User: The target is large ribosomal subunit protein bL25 from Enterobacterales, and the binder is a 73-residue minibinder.

Target sequence: MLTIKANLRIYHKKGATRRLRKQNKCPAVIYNRGQEPSIPIILNQNDILHPEAVIQLYKNNVILLFIENQQPITVKVQELQYHPFKSKLIHIDFTRV

Starting binder: SEEALARFGYRLADDAEEIAREARRRPLSREEMRNAEGFLRFLEGIVKYMENEDVRERLKRAIRVLKRALDAQ

Modelled complex:
Amino acid sequence: MLTIKANLRIYHKKGATRRLRKQNKCPAVIYNRGQEPSIPIILNQNDILHPEAVIQLYKNNVILLFIENQQPITVKVQELQYHPFKSKLIHIDFTRV
Amino acid sequence: SEEALARFGYRLADDAEEIAREARRRPLSREEMRNAEGFLRFLEGIVKYMENEDVRERLKRAIRVLKRALDAQ
């Protein structure tokens, strides 16, 4: 099971997502089932751009997210955008499972 | 799914060839060159995980094309 550390996104400033990508971070969102609000998070590119990790993301395997000071949660990838010329993940949408 | 992985593999191959075409048309910047070389290494590392034989062969061909284009820079 792929295990990824994450941080909550606390910035709502204009251009915050662009800065994250420059800092070798990947913005992501966890969508809950039902009416609960989504959880915006930050991932490190180094943790997810490894071939083994990318394969697990694309195989839609269950992934364990360790978010800062919270209990770990299980998710699956709903959508993933990869930037071919920059060799970076642009964003990931997760669904809590 | 195997289908999602195959689609990803074909997309990687297409992207590699697009980068190679751009590299043949113009000099790449230092940043672009570093990114392309990183992408090449990523492709070389991911080929073995492609279970579909057609995808593996497509990727191997794309890797050769990209490598030649970058070496010509």

What is the site like?

Model: It runs from a largely nonpolar helical patch (target P51, V54, I55 and Y58) to a strand and loop bearing target Y82, P84 and F85. The binder meets it with its first two helices. All structures and binding outcomes here are computational estimates, not measurements.

User: What does changing binder G to W at position 45 do?

Model: G45, in helix 2, grazes target P51. The variant is disfavored by the calculation, so the start remains the incumbent. No reliable pose emerges, perhaps because the indole lacks room.

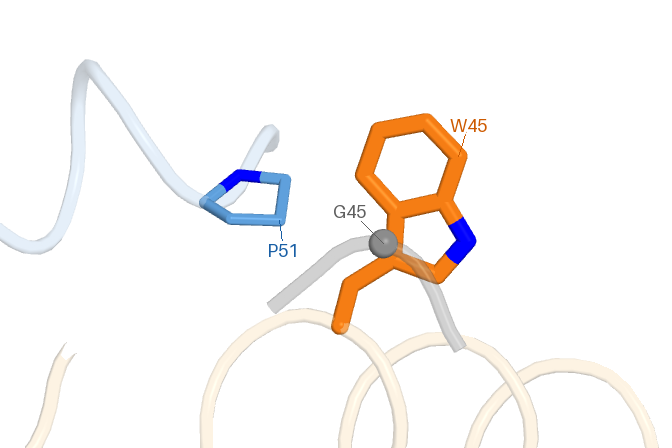
G to W at position 45, with the old residue gray, the new one orange and target P51 blue. These views use one predicted model apiece and draw its polar contacts as dashes; the text goes by what most predictions agree on, which may be fewer bonds.

User: And F to T at position 8, with G to M at position 45?

Model: F8, in helix 1, rests against target V54 and Y58, while G45 skims target P51. The calculation disfavors this pair, and its placement is uncertain. Lost aromatic packing or crowding at position 45 could be responsible.

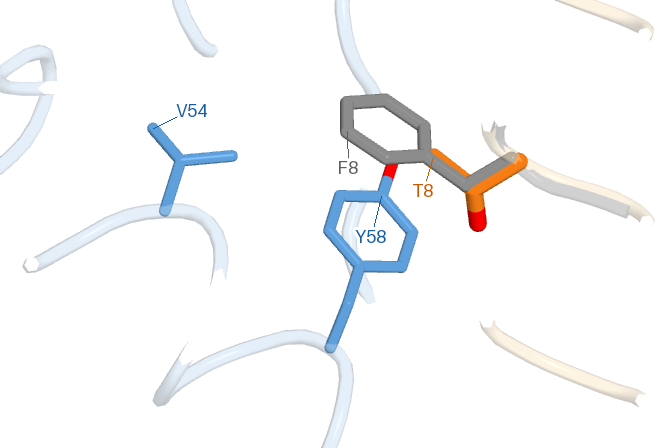
F to T at position 8, overlaid on the earlier design's pose, with target V54 and Y58.

User: What about N to Y at position 35, with F to S at position 39?

Model: In helix 2, N35 contacts target K86 and F39 contacts target Y82. The calculation is about indifferent, and the incumbent stays. Y35 brushes target F85 and K86, and S39 hydrogen-bonds to target S87, possibly offsetting the lost ring.

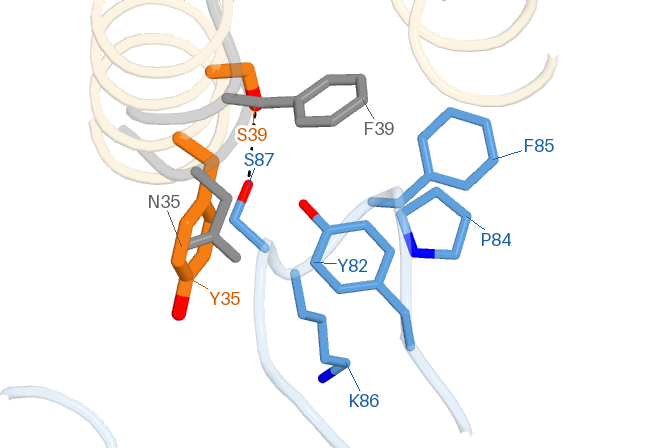
N to Y at position 35 and F to S at position 39, with target Y82, F85, K86 and S87.

User: E to R at position 31?

Model: E31, in helix 2, has no stable target partner. The variant is neither favored nor disfavored, and is not kept. Binder F42 gains contact with target Y82, but R31 finds no partner, which may explain why charge reversal matters little.

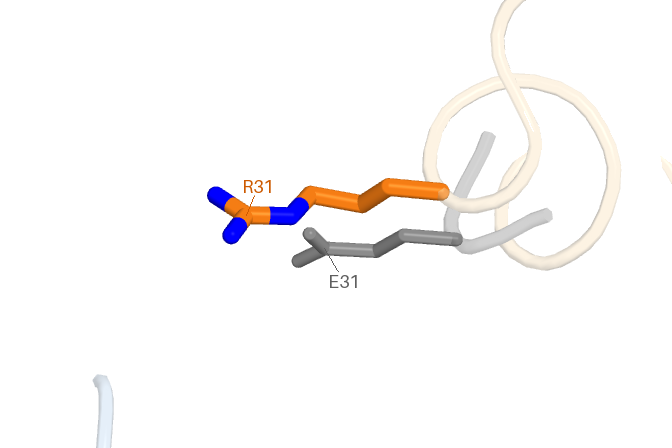
E to R at position 31, with no target residue close enough to draw.

User: A to L at position 4, with I to V at position 19?

Model: In helix 1, A4 just reaches target Y58, and I19 lies against target P84 and F85. Strongly favored by the calculation, this pair becomes the incumbent. L4 packs against target Y58 and Q78, and V19 against target F85. Binder F8 adds target L80, while binder R11 forms a salt bridge with target E79 and touches target Q81. The helix may seat better, though neither change can be credited alone.

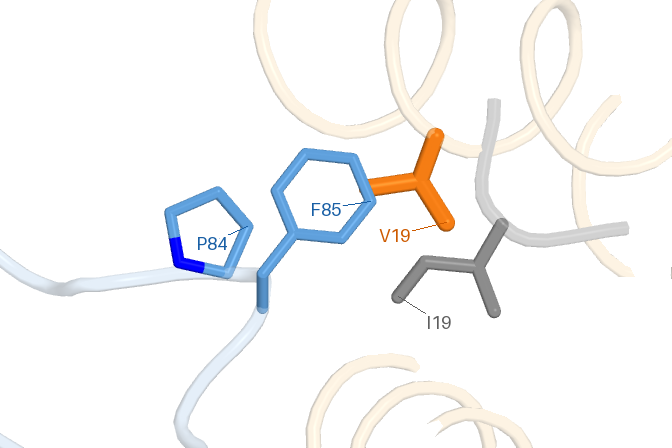
I to V at position 19, with target P84 and F85.

User: L to V at position 4, with I to L at position 46?

Model: L4 touches target Y58 and Q78, and I46, in helix 2, covers target P51, V54 and I55. The calculation strongly disfavors the variant. V4 loses target Q78, L46 loses target V54 and binder R11 loses target Q81, although binder L12 gains target Y82. Isoleucine's branching may fit the patch better, but its effect is not isolated.

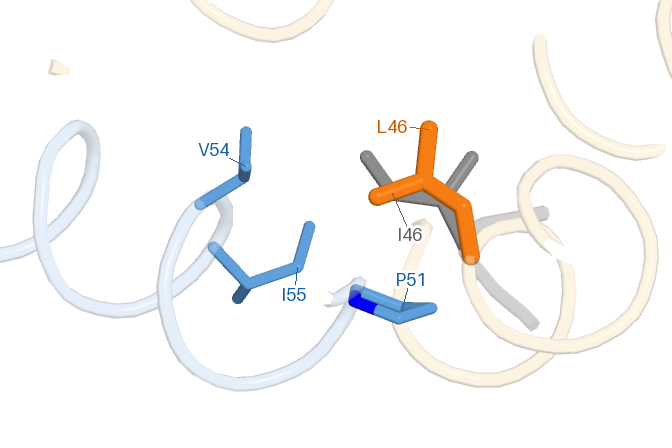
I to L at position 46, with target P51, V54 and I55.

User: P to R at position 27?

Model: P27 sits in a loop without lasting target contact. The result is about level, so the incumbent stands. R27 is also unengaged. Binder R11 loses target Q81, suggesting that contact is dispensable.

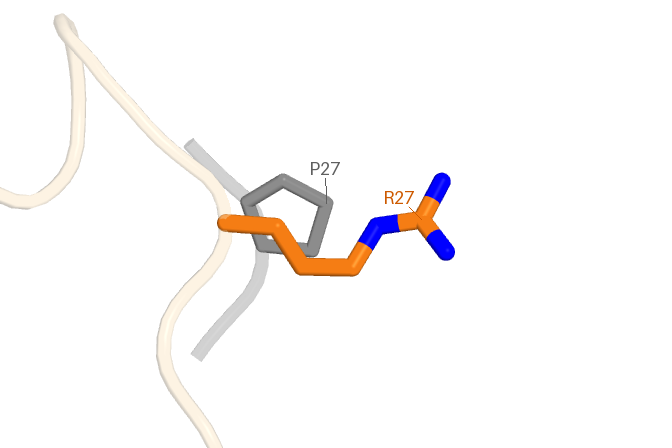
P to R at position 27, with no target residue within drawing range.

User: R to G at position 11?

Model: R11, in helix 1, pairs with target E79 and touches target Q81. This change is strongly disfavored. G11 holds neither contact, so the lost salt bridge is a likely cause, and glycine may also loosen the helix.

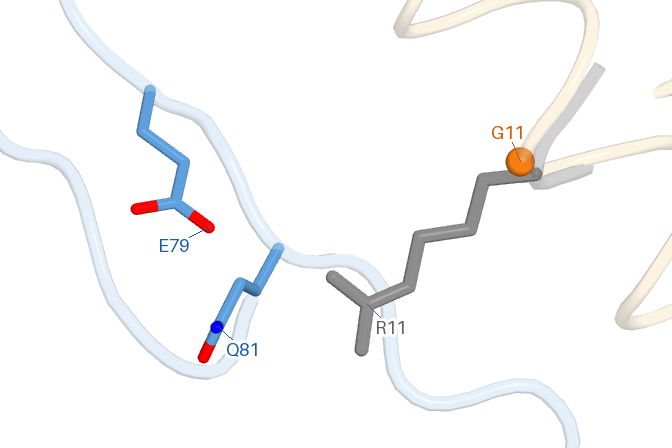
R to G at position 11, with target E79 and Q81.

User: L to Y at position 5?

Model: L5, in helix 1, nestles against target I55 and Y58. The calculation strongly disfavors tyrosine and yields no dependable pose. A larger, rigid ring with a polar tip may not fit where leucine does.

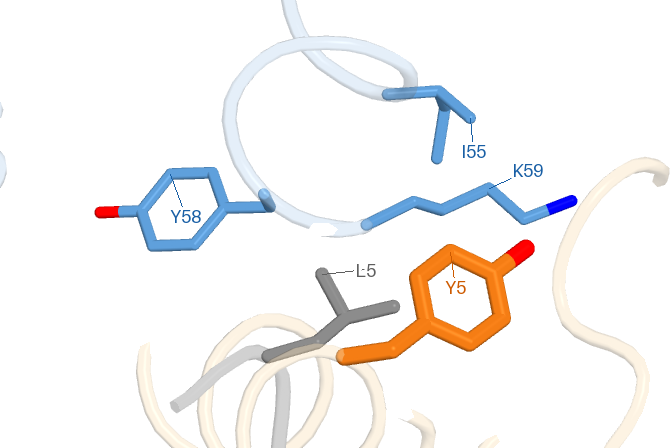
L to Y at position 5, with target I55, Y58 and K59.

User: How about R to N at position 11, with G to W at position 38?

Model: R11 engages target E79 and Q81, while G38, in helix 2, grazes target Y82 and S87. The pair is strongly disfavored. W38 packs against target L49, Y82 and S87, and contacts with target K59 and F85 appear elsewhere. However, N11 has no steady partner, and helix 1 loses packing with target I55, Q78 and L80. The gains apparently cannot cover the losses.

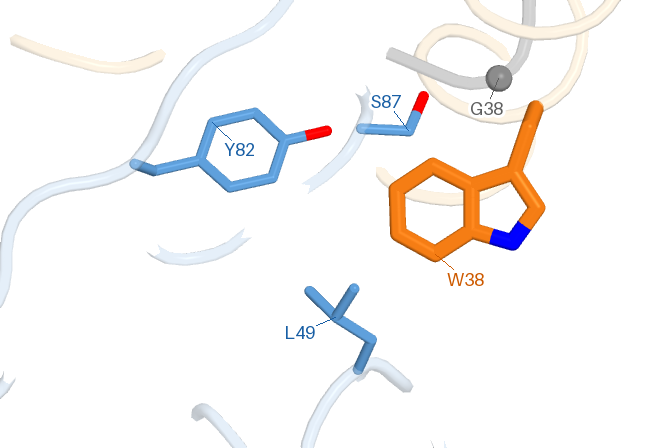
G to W at position 38, with target L49, Y82 and S87.

User: L to F at position 4, with L to V at position 5?

Model: Both leucines touch target Y58, with L4 also on target Q78 and L5 on target I55. The calculation strongly disfavors the variant and cannot place it reliably. The ring may crowd the interface, or valine may be too short and less suited to a helix.

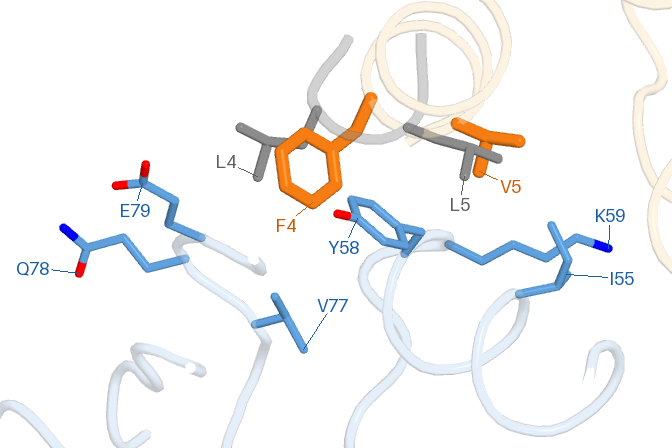
L to F at position 4 and L to V at position 5, with target I55, Y58 and Q78.

User: R to K at position 11, with F to D at position 42?

Model: R11 meets target E79 and Q81, and F42, in helix 2, spans target H50, P51, V54 and Y82. This variant is strongly disfavored, with no trustworthy pose. Lysine keeps the positive charge, so burying aspartate is the likelier problem, though the changes are not separated.

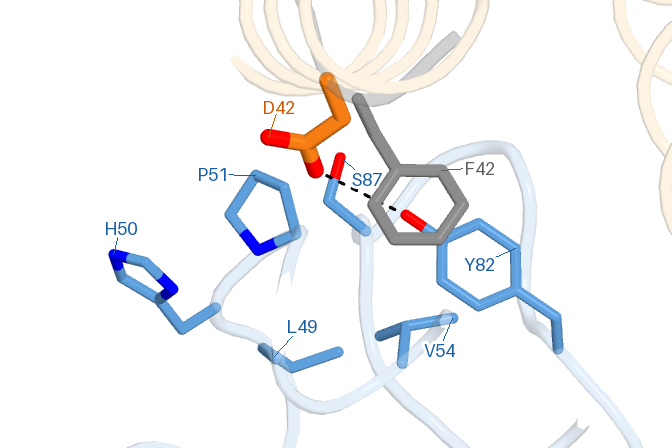
F to D at position 42, with target H50, P51, V54 and Y82.

User: Y to H at position 49?

Model: Y49, in helix 2, lies against target E52 and I55 and hydrogen-bonds to that glutamate. The calculation favors histidine, which joins the incumbent. H49 keeps the packing without the hydrogen bond, binder L5 gains target K59, and binder R11 loses target Q81. A smaller side chain may settle more easily here.

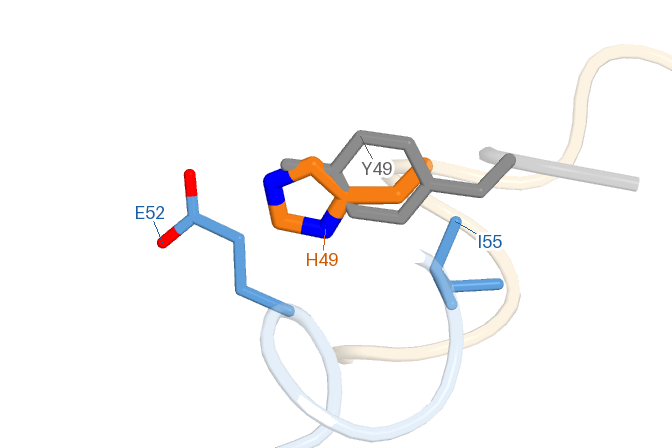
Y to H at position 49, with target E52 and I55.

User: E to N at position 2?

Model: E2, in helix 1, only brushes target K59. The calculation shows no real preference, so E2 stays. N2 has no stable contact, suggesting a peripheral position.

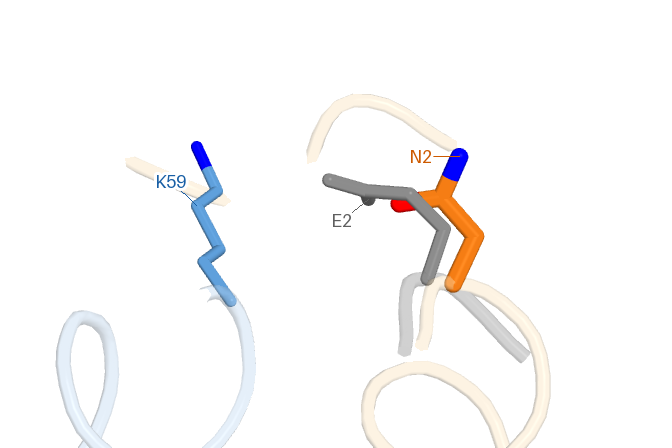
E to N at position 2, with target K59.

User: L to G at position 4?

Model: L4 leans on target Y58 and Q78. The variant comes out about even, and the incumbent is retained. G4 scarcely reaches target Y58, while binder N35 gains a backbone hydrogen bond with target S87. Either that compensates, or leucine contributes less than its contacts suggest.

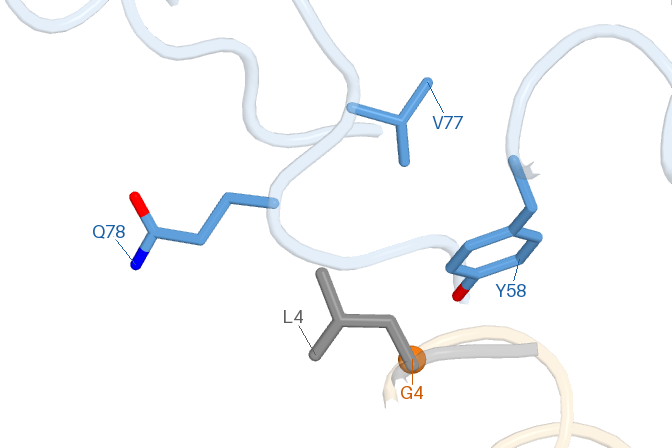
L to G at position 4, with target Y58, V77 and Q78.

User: V to I at position 19, with M to I at position 50?

Model: V19 now contacts target P84 and F85, and M50, in a loop, skims target I55. The pair is strongly disfavored by the calculation. I19 keeps both partners, while I50 has none. Binder L4, N35 and H49 lose target Q78, S87 and E52, respectively. Extra bulk at position 19 may shift the binder, consistent with the earlier gain involving valine, but position 50 could also be responsible.

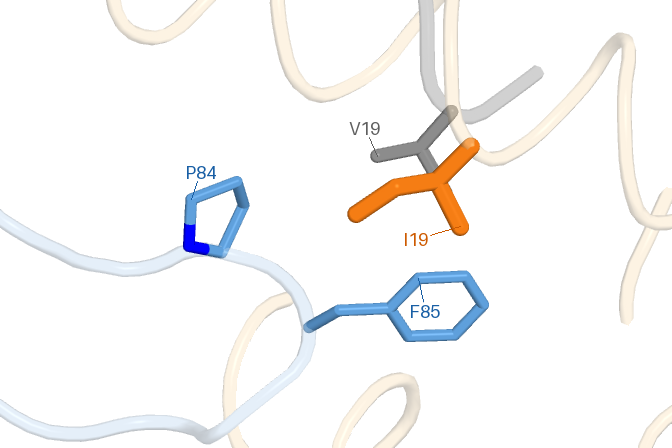
V to I at position 19, with target P84 and F85.

User: A to L at position 36, with H to L at position 49?

Model: In helix 2, A36 just reaches target P84, and H49 contacts target E52 and I55. The calculation favors this variant, making it the incumbent. L36 packs against target P84 and F85, and binder L49 covers target P51, E52 and I55. Binder E32 gains target F85, while binder D15 loses target P84. Broader nonpolar packing probably helps, though each leucine's share is unknown.

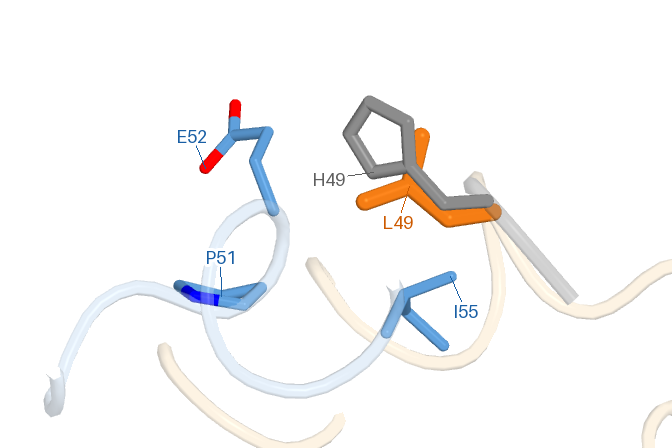
H to L at position 49, with target P51, E52 and I55.

User: Which design is best overall?

Model: The incumbent carrying L4, V19, L36 and L49 is strongly favored over the start, and its predicted interface is confident.

Final binder: SEELLARFGYRLADDAEEVAREARRRPLSREEMRNLEGFLRFLEGIVKLMENEDVRERLKRAIRVLKRALDAQ

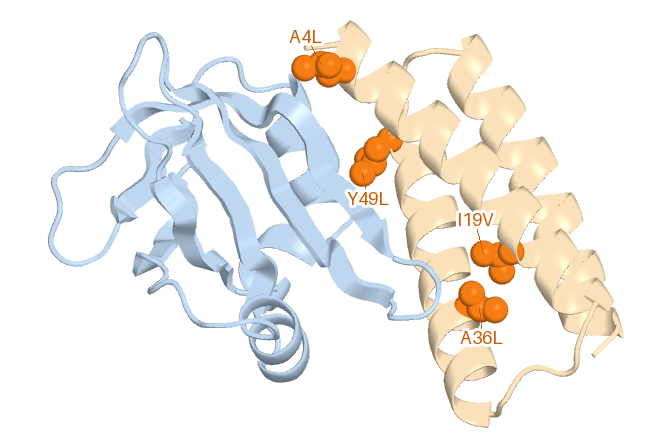
The final complex, with the target pale blue, the binder pale orange and side chains that differ from the start as orange spheres.

User: What does this target want from a binder?

Model: The predictions favor closely fitted nonpolar side chains across both patches. Binder L5, F8, F42, I46 and L49 cover the target's helical patch, with aromatic rings at positions 8 and 42. Binder V19, L36 and F39 meet the surface formed by target Y82, P84 and F85. Polar links join binder S1, N35 and E51 to target Y58, F85 and K59, respectively. Arginine is favored over glycine at binder position 11, although its salt bridge is not among the final contacts.

Binder positions 2, 27 and 31 tolerate the changes tried, as do 35 and 39 together, and position 4 accepts glycine. The predictions argue against bulk at position 45 and tyrosine at 5. On the less certain evidence of paired changes, they also discourage aspartate at 42, leucine at 46 and isoleucine at 19.